The binder covers a patch of strands and loops on a bacterial YhcH/YjgK/YiaL family protein. This surface offers nonpolar side chains, including a methionine and several valines, alongside an arginine, a histidine and a loop rich in acidic residues.

Target sequence: MIYGALGDIEEYRGMLKGLDVLIDWLEENDPAELEVGSHPILGDKVYANVMAPTTRSEAEAHYETHQRYHDLQIDVEGREAFKVATGSLTPVQEFDEKDDYDLVDSDASIAGDLADDKFALFVAGEPHMPTLEFSGDGAQPVKKICFKLLADAYWEE

Starting minibinder, 82 residues: GLSIKEKGIELLNLIEEAVEEDPFYRDQEEEIKKEIKEIKEKIKNGELSEEEAKKAVLRLAFRLQVGNPLPVLPEVLKYAKQ

Backbone model:
């Protein structure tokens, strides 16, 4: 995970091909203006999934992982918490190659949030649980974006 | 309804309504509705066991909720454990 202020994202230029594309796009575009839906940035290599869910408790959630794409997640309205698994993994749903995900449970985690214009980059293979209730808010609506960044290993496919 | 198969169809109807109401799915809506229809027909025609029906409904709900939580998911989880 890379985790910090969205305003500092330029400092990570050169780490991932998809991240460089997103950083360039952010210089010319305001993500808060995107409507709910899927928006291409560079074909199928870099795109934005804009969603308006309601936050949920951890008891209603599982960790998700991806193999082909990294997830860079932000909140544009409202706020959410997240967890990243650090313990043993128990399969919940086998890997689905078509939709590039599996689901797991874990017995240990670190916690964070996307409040205060933060971003979290969950790398491919990293089990993450986003869209959790922010402390003290309970279930609340959020408008959020998951930027999908094709991992460098698949960039030339 | 009360049976495993009838509850599965009820949950598929709720999933379909959620997909119709959420703009996130607009470009996939017709494909998702076709998949839902096929699962419902297999359940109605006796082509799926009760365990296969639970798995089909759960797998669809999991796939659709990845990154975009669905309100029906807690009920689908309960159904799959019956």
């Amino acid at each position: 995970m890379i985790y910090g202020a969205l305003g500092d994202i330029e400092e990570y230029r050169g780490m991932l091909k998809g991240l460089d594309v997103l950083i360039d796009w952010l210089e010319e575009n305001d993500p808060a203006e995107l409507e709910v839906g899927s928006h291409p940035i560079l074909g199928d290599k870099v795109y934005a999934n804009v969603m308006a869910p309601t936050t949920r408790s951890e008891a209603e959630a599982h960790y998700e992982t991806h193999q082909r794409y990294h997830d860079l997640q932000i909140d544009v309205e409202g706020r959410e918490a997240f967890k990243v698994a650090t313990g043993s993994l128990t399969p919940v749903q086998e890997f689905d190659e078509k939709d590039d995900y599996d689901l797991v449970d874990s017995d240990a985690s670190i916690a964070g949030d996307l409040a205060d214009d933060k971003f979290a980059l969950f790398v491919a293979g990293e089990p993450h649980m986003p869209t959790l209730e922010f402390s003290g808010d309970g279930a609340q609506p959020v408008k959020k974006i998951c930027f999908k960044l094709l991992a460098d290993a698949y960039w030339e496919e | 309804g009360l049976s495993i198969k009838e509850k599965g169809i009820e949950l598929l109807n709720l999933i379909e309504e959620a997909v119709e109401e959420d703009p996130f799915y607009r470009d996939q809506e017709e494909e998702i509705k076709k998949e839902i229809k096929e699962i419902k027909e297999k359940i109605k025609n006796g082509e799926l066991s009760e365990e296969e029906a639970k798995k089909a409904v759960l797998r669809l709900a999991f796939r659709l909720q990845v990154g975009n939580p669905l309100p029906v998911l807690p009920e689908v989880l309960k159904y799959a454990k019956q």

All structures and binding changes described here are computational predictions, not experimental observations.

At the start, binder loop residues P23 and F24 lie against target V36, N49 and M51. The binder's third helix faces the acidic loop, the following loop reaches target P53 and R56, and the fourth helix meets target E60. Each trial alters the incumbent, the best design so far.

## Trial 1: L73K

For the L73K variant, predicted affinity declines. Binder L73, in the fourth helix, only grazes target E60. A lysine might be expected to pair with that glutamate, but the variant cannot be placed reliably on the target, so contacts do not explain the loss. Leucine stays.

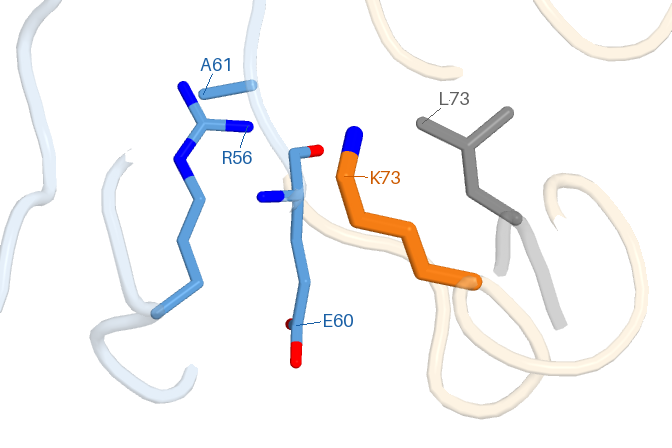
L73K is overlaid on the earlier pose near target R56, E60 and A61, with the old side chain gray, the new one orange and target residues blue. These views use one predicted model apiece and draw its polar contacts as dashes; only those that persist from model to model count as bonds in the text.

## Trial 2: F24Q

The F24Q variant is predicted to bind far less tightly than the incumbent. Binder F24 rests against target strand residues N49 and M51, and with glutamine no dependable binding arrangement emerges. A polar amide is probably a poor substitute for a broad aromatic face against methionine. The change is dropped.

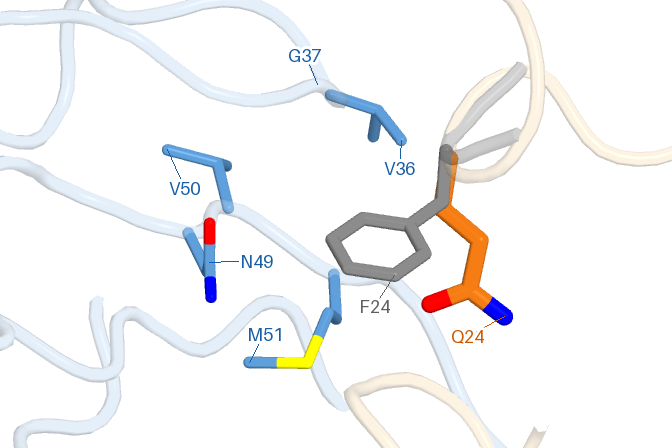
F24Q is overlaid on the earlier pose beside target G37, N49 and M51.

## Trial 3: R63D

Bearing R63D, the binder is expected to bind much less strongly. Binder R63, in the third helix, lies against target D99 and Y101 and forms a salt bridge with D99. The variant's placement is uncertain, but aspartate plausibly loses that reach and brings negative charge to an already acidic loop. The starting design remains the incumbent.

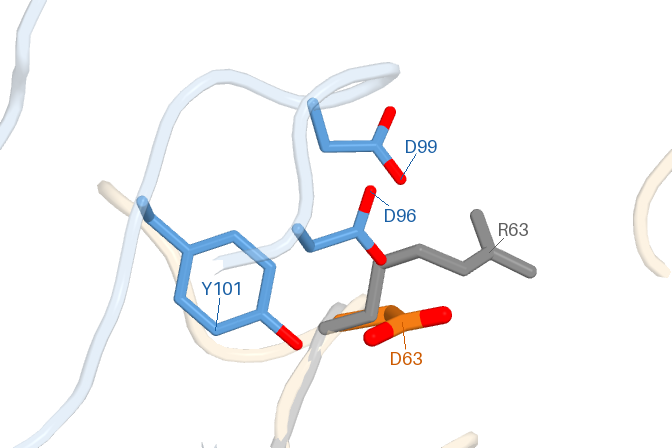
R63D is overlaid on the earlier pose near target D96, D99 and Y101.

## Trial 4: R63K

The binder is changed by R63K, and the prediction is enhanced binding. Lysine keeps the packing against target D99 and Y101, although the salt bridge is absent. Its length and positive charge should suit the acidic loop, but the contacts do not show why it outranks arginine. R63K is carried forward.

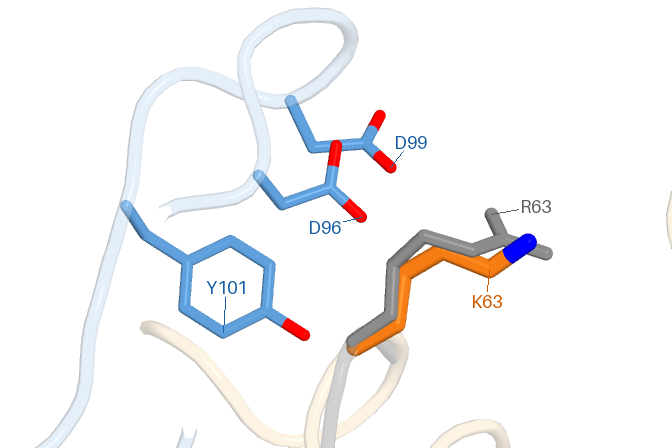
R63K is shown with target D96, D99 and Y101.

## Trial 5: D27Q

For the D27Q variant, computed affinity holds about steady. Binder loop residue D27 has no lasting contact with the target, and glutamine merely brushes target S38. The position seems too peripheral for this swap to matter, and the incumbent stands.

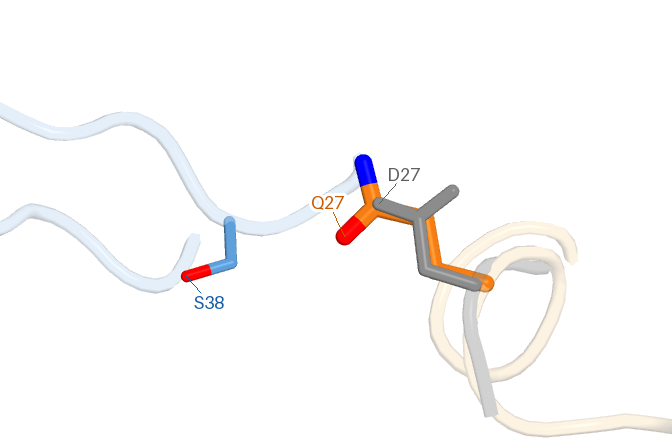
D27Q is shown beside target S38.

## Trial 6: F24Y+Q65I

The modelled complex with F24Y+Q65I is less tight than the incumbent's. Binder Y24 keeps the phenylalanine's contacts with target G37, N49 and M51 and adds V36 and V50. In the binder's third helix, I65 gives up glutamine's hydrogen bond to target R56 and finds no stable partner.

Elsewhere, binder L77 gains target H62, but binder F62 loses target H62 and V92, and binder K63 loses target Y101. These losses may outweigh the added packing, though neither change can be blamed alone. Both are dropped.

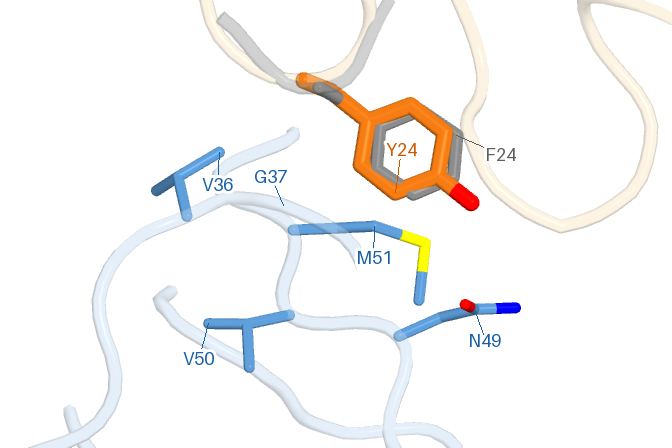
F24Y is shown with target V36, G37, N49, V50 and M51.

## Trial 7: P23Q+L73S

Bearing P23Q+L73S, the binder is predicted to bind far less strongly. In the incumbent, P23 sits against target V36 and L73 skims target E60, whereas the variant has no trustworthy placement. Losing proline may loosen the loop that presents binder F24, but this trial cannot separate the two changes. Neither is kept.

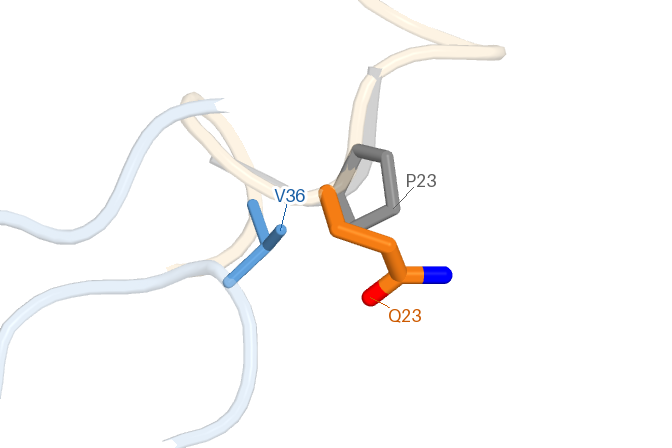
P23Q is overlaid on the earlier pose beside target V36.

## Trial 8: Q65D+L73S

The changes Q65D+L73S enhance predicted binding. Binder D65 loses the hydrogen bond to target R56 and makes no persistent contact, while S73, like leucine, hardly reaches target E60. Binder V66 gains packing against target E64, and binder L77 replaces F62 against target H62.

Aspartate's negative charge may suit the neighbourhood of target R56 even without a fixed pairing, though the gain belongs to the two changes together. Both join R63K in the incumbent.

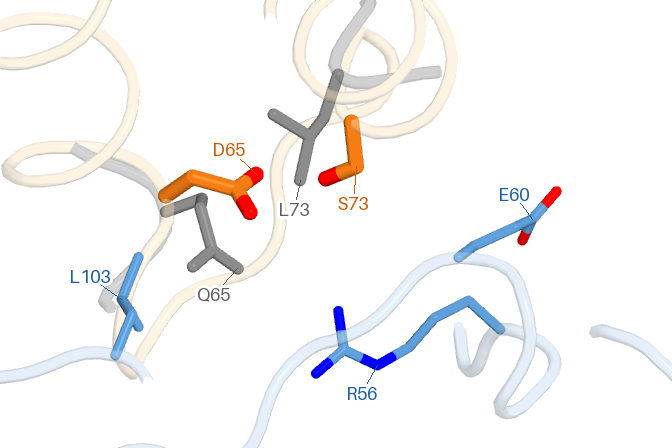
Q65D+L73S is shown with target R56, E60 and L103.

## Trial 9: L77E

For the L77E variant, modelled affinity improves. In the binder's fourth helix, glutamate preserves leucine's packing against target E60 and H62 and adds a hydrogen bond to that histidine. This polar pairing probably helps, even though binder R26 loses its hydrogen bond to the backbone of target V36. L77E is carried forward.

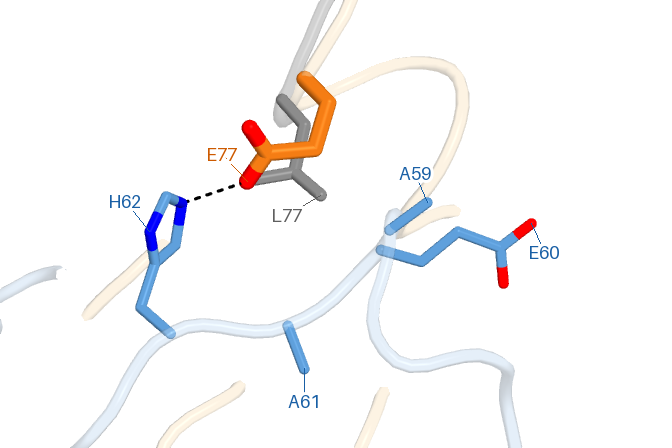
L77E is shown with target E60 and H62.

## Trial 10: K63R

The K63R variant is computed to bind about as tightly as the incumbent. Both side chains lie against target D99 and Y101. Arginine restores the salt bridge to D99 but lacks the backbone hydrogen bond that K63 now makes with Y101, and binder F24 loses a contact with target V36.

These effects may cancel, and lysine's advantage in trial 4 appears to depend on the surrounding sequence. K63 stays.

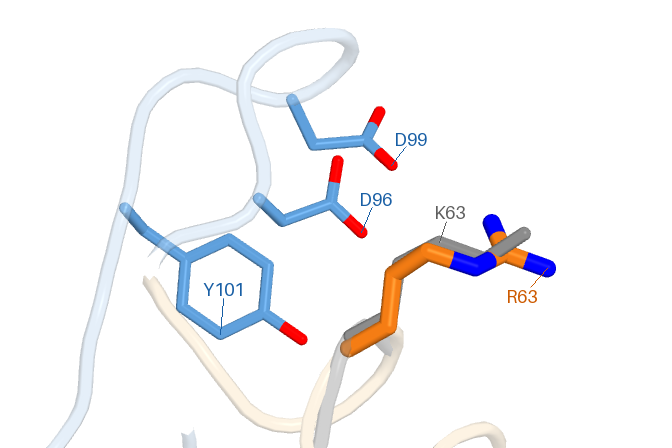
K63R is shown with target D96, D99 and Y101.

## Trial 11: K63Q

Bearing K63Q, the binder is expected to bind less strongly. Glutamine keeps the packing against target D99 and Y101 and the backbone hydrogen bond to Y101, and adds a hydrogen bond to D99. Binder F62, however, loses target Q93. With local contacts so well preserved, the decline suggests that positive charge itself matters beside the acidic loop. Lysine is retained.

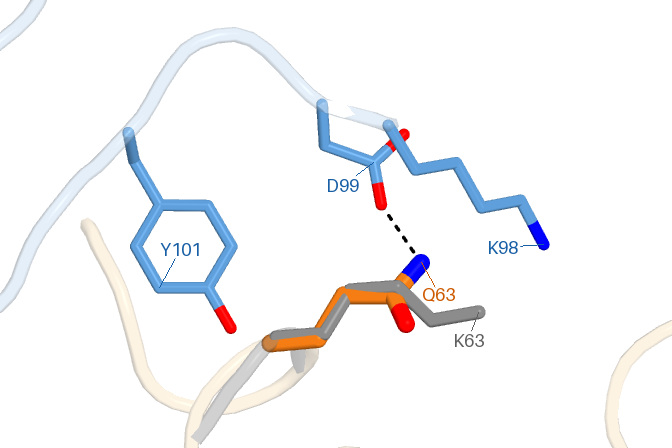
K63Q is shown with target K98, D99 and Y101.

## Trial 12: N68L

The binder is changed by N68L, and the prediction is severely impaired binding. Binder loop residue N68 lies against target M51, and the leucine variant finds no reliable position on the target. Leucine would seem a natural partner for methionine, so the contact alone does not explain this. Asparagine may support a loop shape that leucine cannot, and it stays.

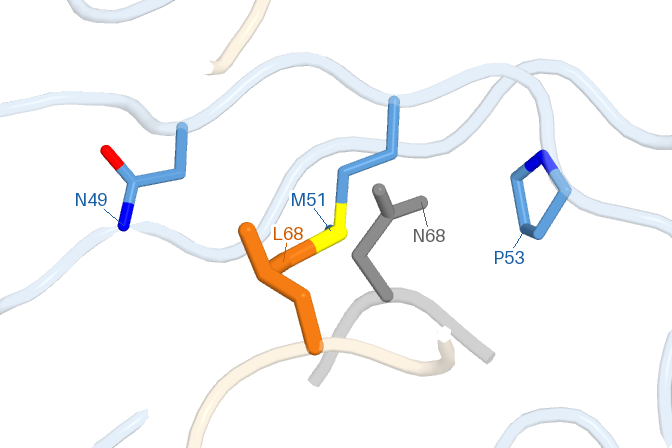
N68L is shown with target N49, M51 and P53.

## Trial 13: E77Q

For the E77Q variant, predicted affinity declines. Glutamine still touches target E60 and hydrogen-bonds to target H62, but no longer packs against the histidine. Binder F24 loses target V36, binder F62 loses target Q93, and binder D65 loses a salt bridge that it makes with target R56 in the incumbent. A hydrogen bond alone thus seems insufficient to reproduce glutamate's benefit, which may also involve its charge. E77 is retained.

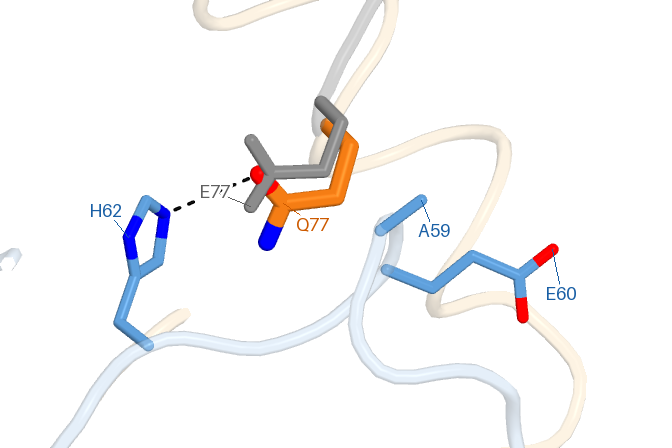
E77Q is shown with target A59, E60 and H62.

## Trial 14: P69D

The P69D variant is predicted to bind far less tightly than the incumbent. Binder loop residue P69 nestles among target P53, R56 and T131, and with aspartate the binder cannot be positioned with any certainty. Despite the nearby arginine, this spot appears to prefer a rigid nonpolar ring to a charged group. The change is dropped.

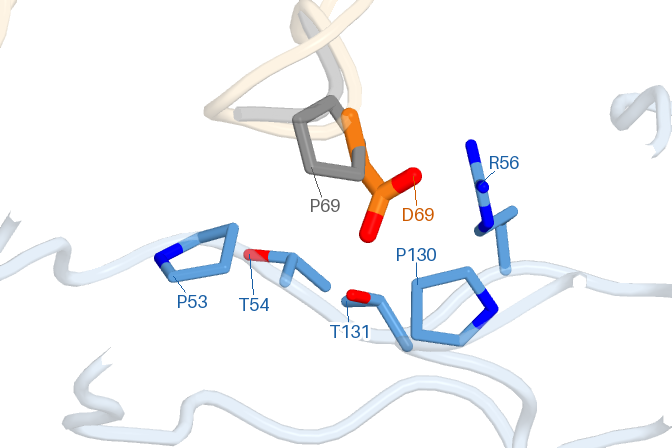
P69D is overlaid on the earlier pose among target P53, R56 and T131.

## Trial 15: P69A

Bearing P69A, the binder is modelled to bind less strongly. Alanine keeps contact with target R56 and T131 but misses P53, and binder F62 loses target Q93. The penalty is milder than with aspartate, consistent with a small nonpolar side chain doing part of proline's job. Proline stays.

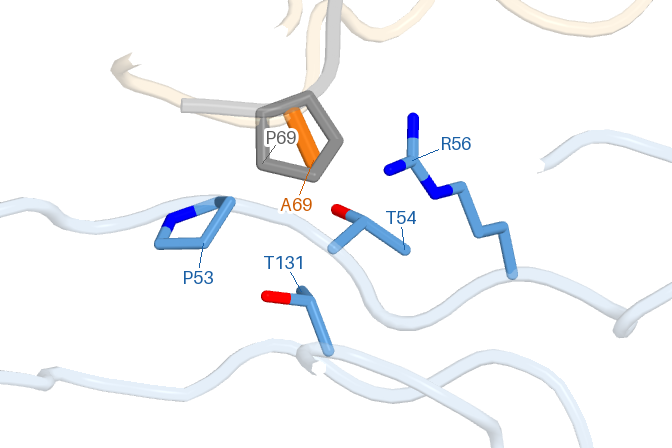
P69A is shown with target P53, R56 and T131.

## Trial 16: S73L

The change S73L enhances predicted binding. Serine and leucine both make only glancing contact with target R56 and E60. Binder F62 regains target H62, while binder F24, V66 and E77 lose packing against target V36, L103 and E60, respectively.

These contacts offer no clear explanation, although leucine may stabilize the fourth helix better than serine. The result hints that Q65D supplied the gain in trial 8, albeit in a different background. Leucine is restored.

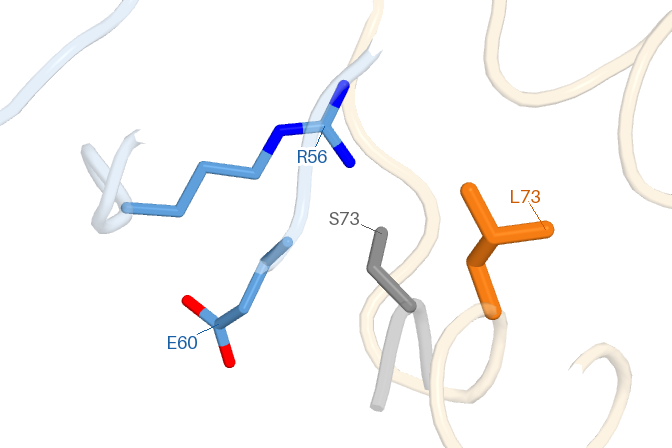
S73L is shown with target R56 and E60.

## The best design and what the target favors

The best design is the trial 16 variant, which differs from the start by R63K+Q65D+L77E. It is predicted to bind far better than the start, with a confidently modelled interface.

Final sequence: GLSIKEKGIELLNLIEEAVEEDPFYRDQEEEIKKEIKEIKEKIKNGELSEEEAKKAVLRLAFKLDVGNPLPVLPEVEKYAKQ

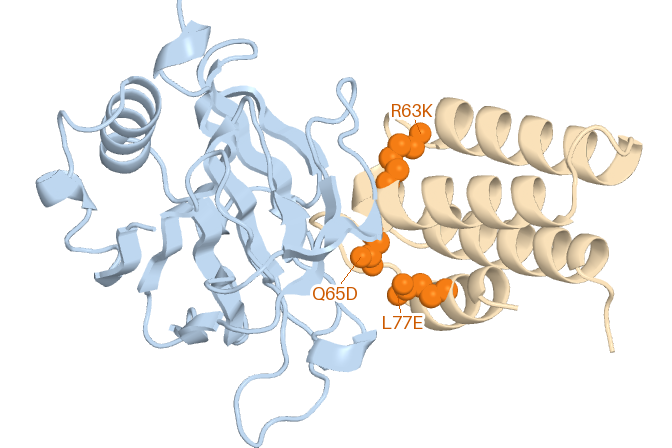
The final complex shows the target in pale blue and the binder in pale orange, with the R63K, Q65D and L77E side chains as orange spheres.

The predictions favor a binder that keeps its close packing: P23 against target V36, an aromatic F24 over target G37, N49 and M51, N68 against target M51, and P69 among target P53, R56 and T131. Binder R59, F62, V66 and P74 also line the interface, but no trial varies them.

Around that packing, the predictions favor well-placed charges: a long, positive side chain at binder position 63 beside target D99, aspartate at 65 paired with target R56, and glutamate at 77 against target H62. Leucine is preferred to lysine or serine at binder position 73, despite its slight contact. The single changes predicted to cost most, and so the ones to avoid, are aspartate at binder position 63 or 69, glutamine at 24 and leucine at 68.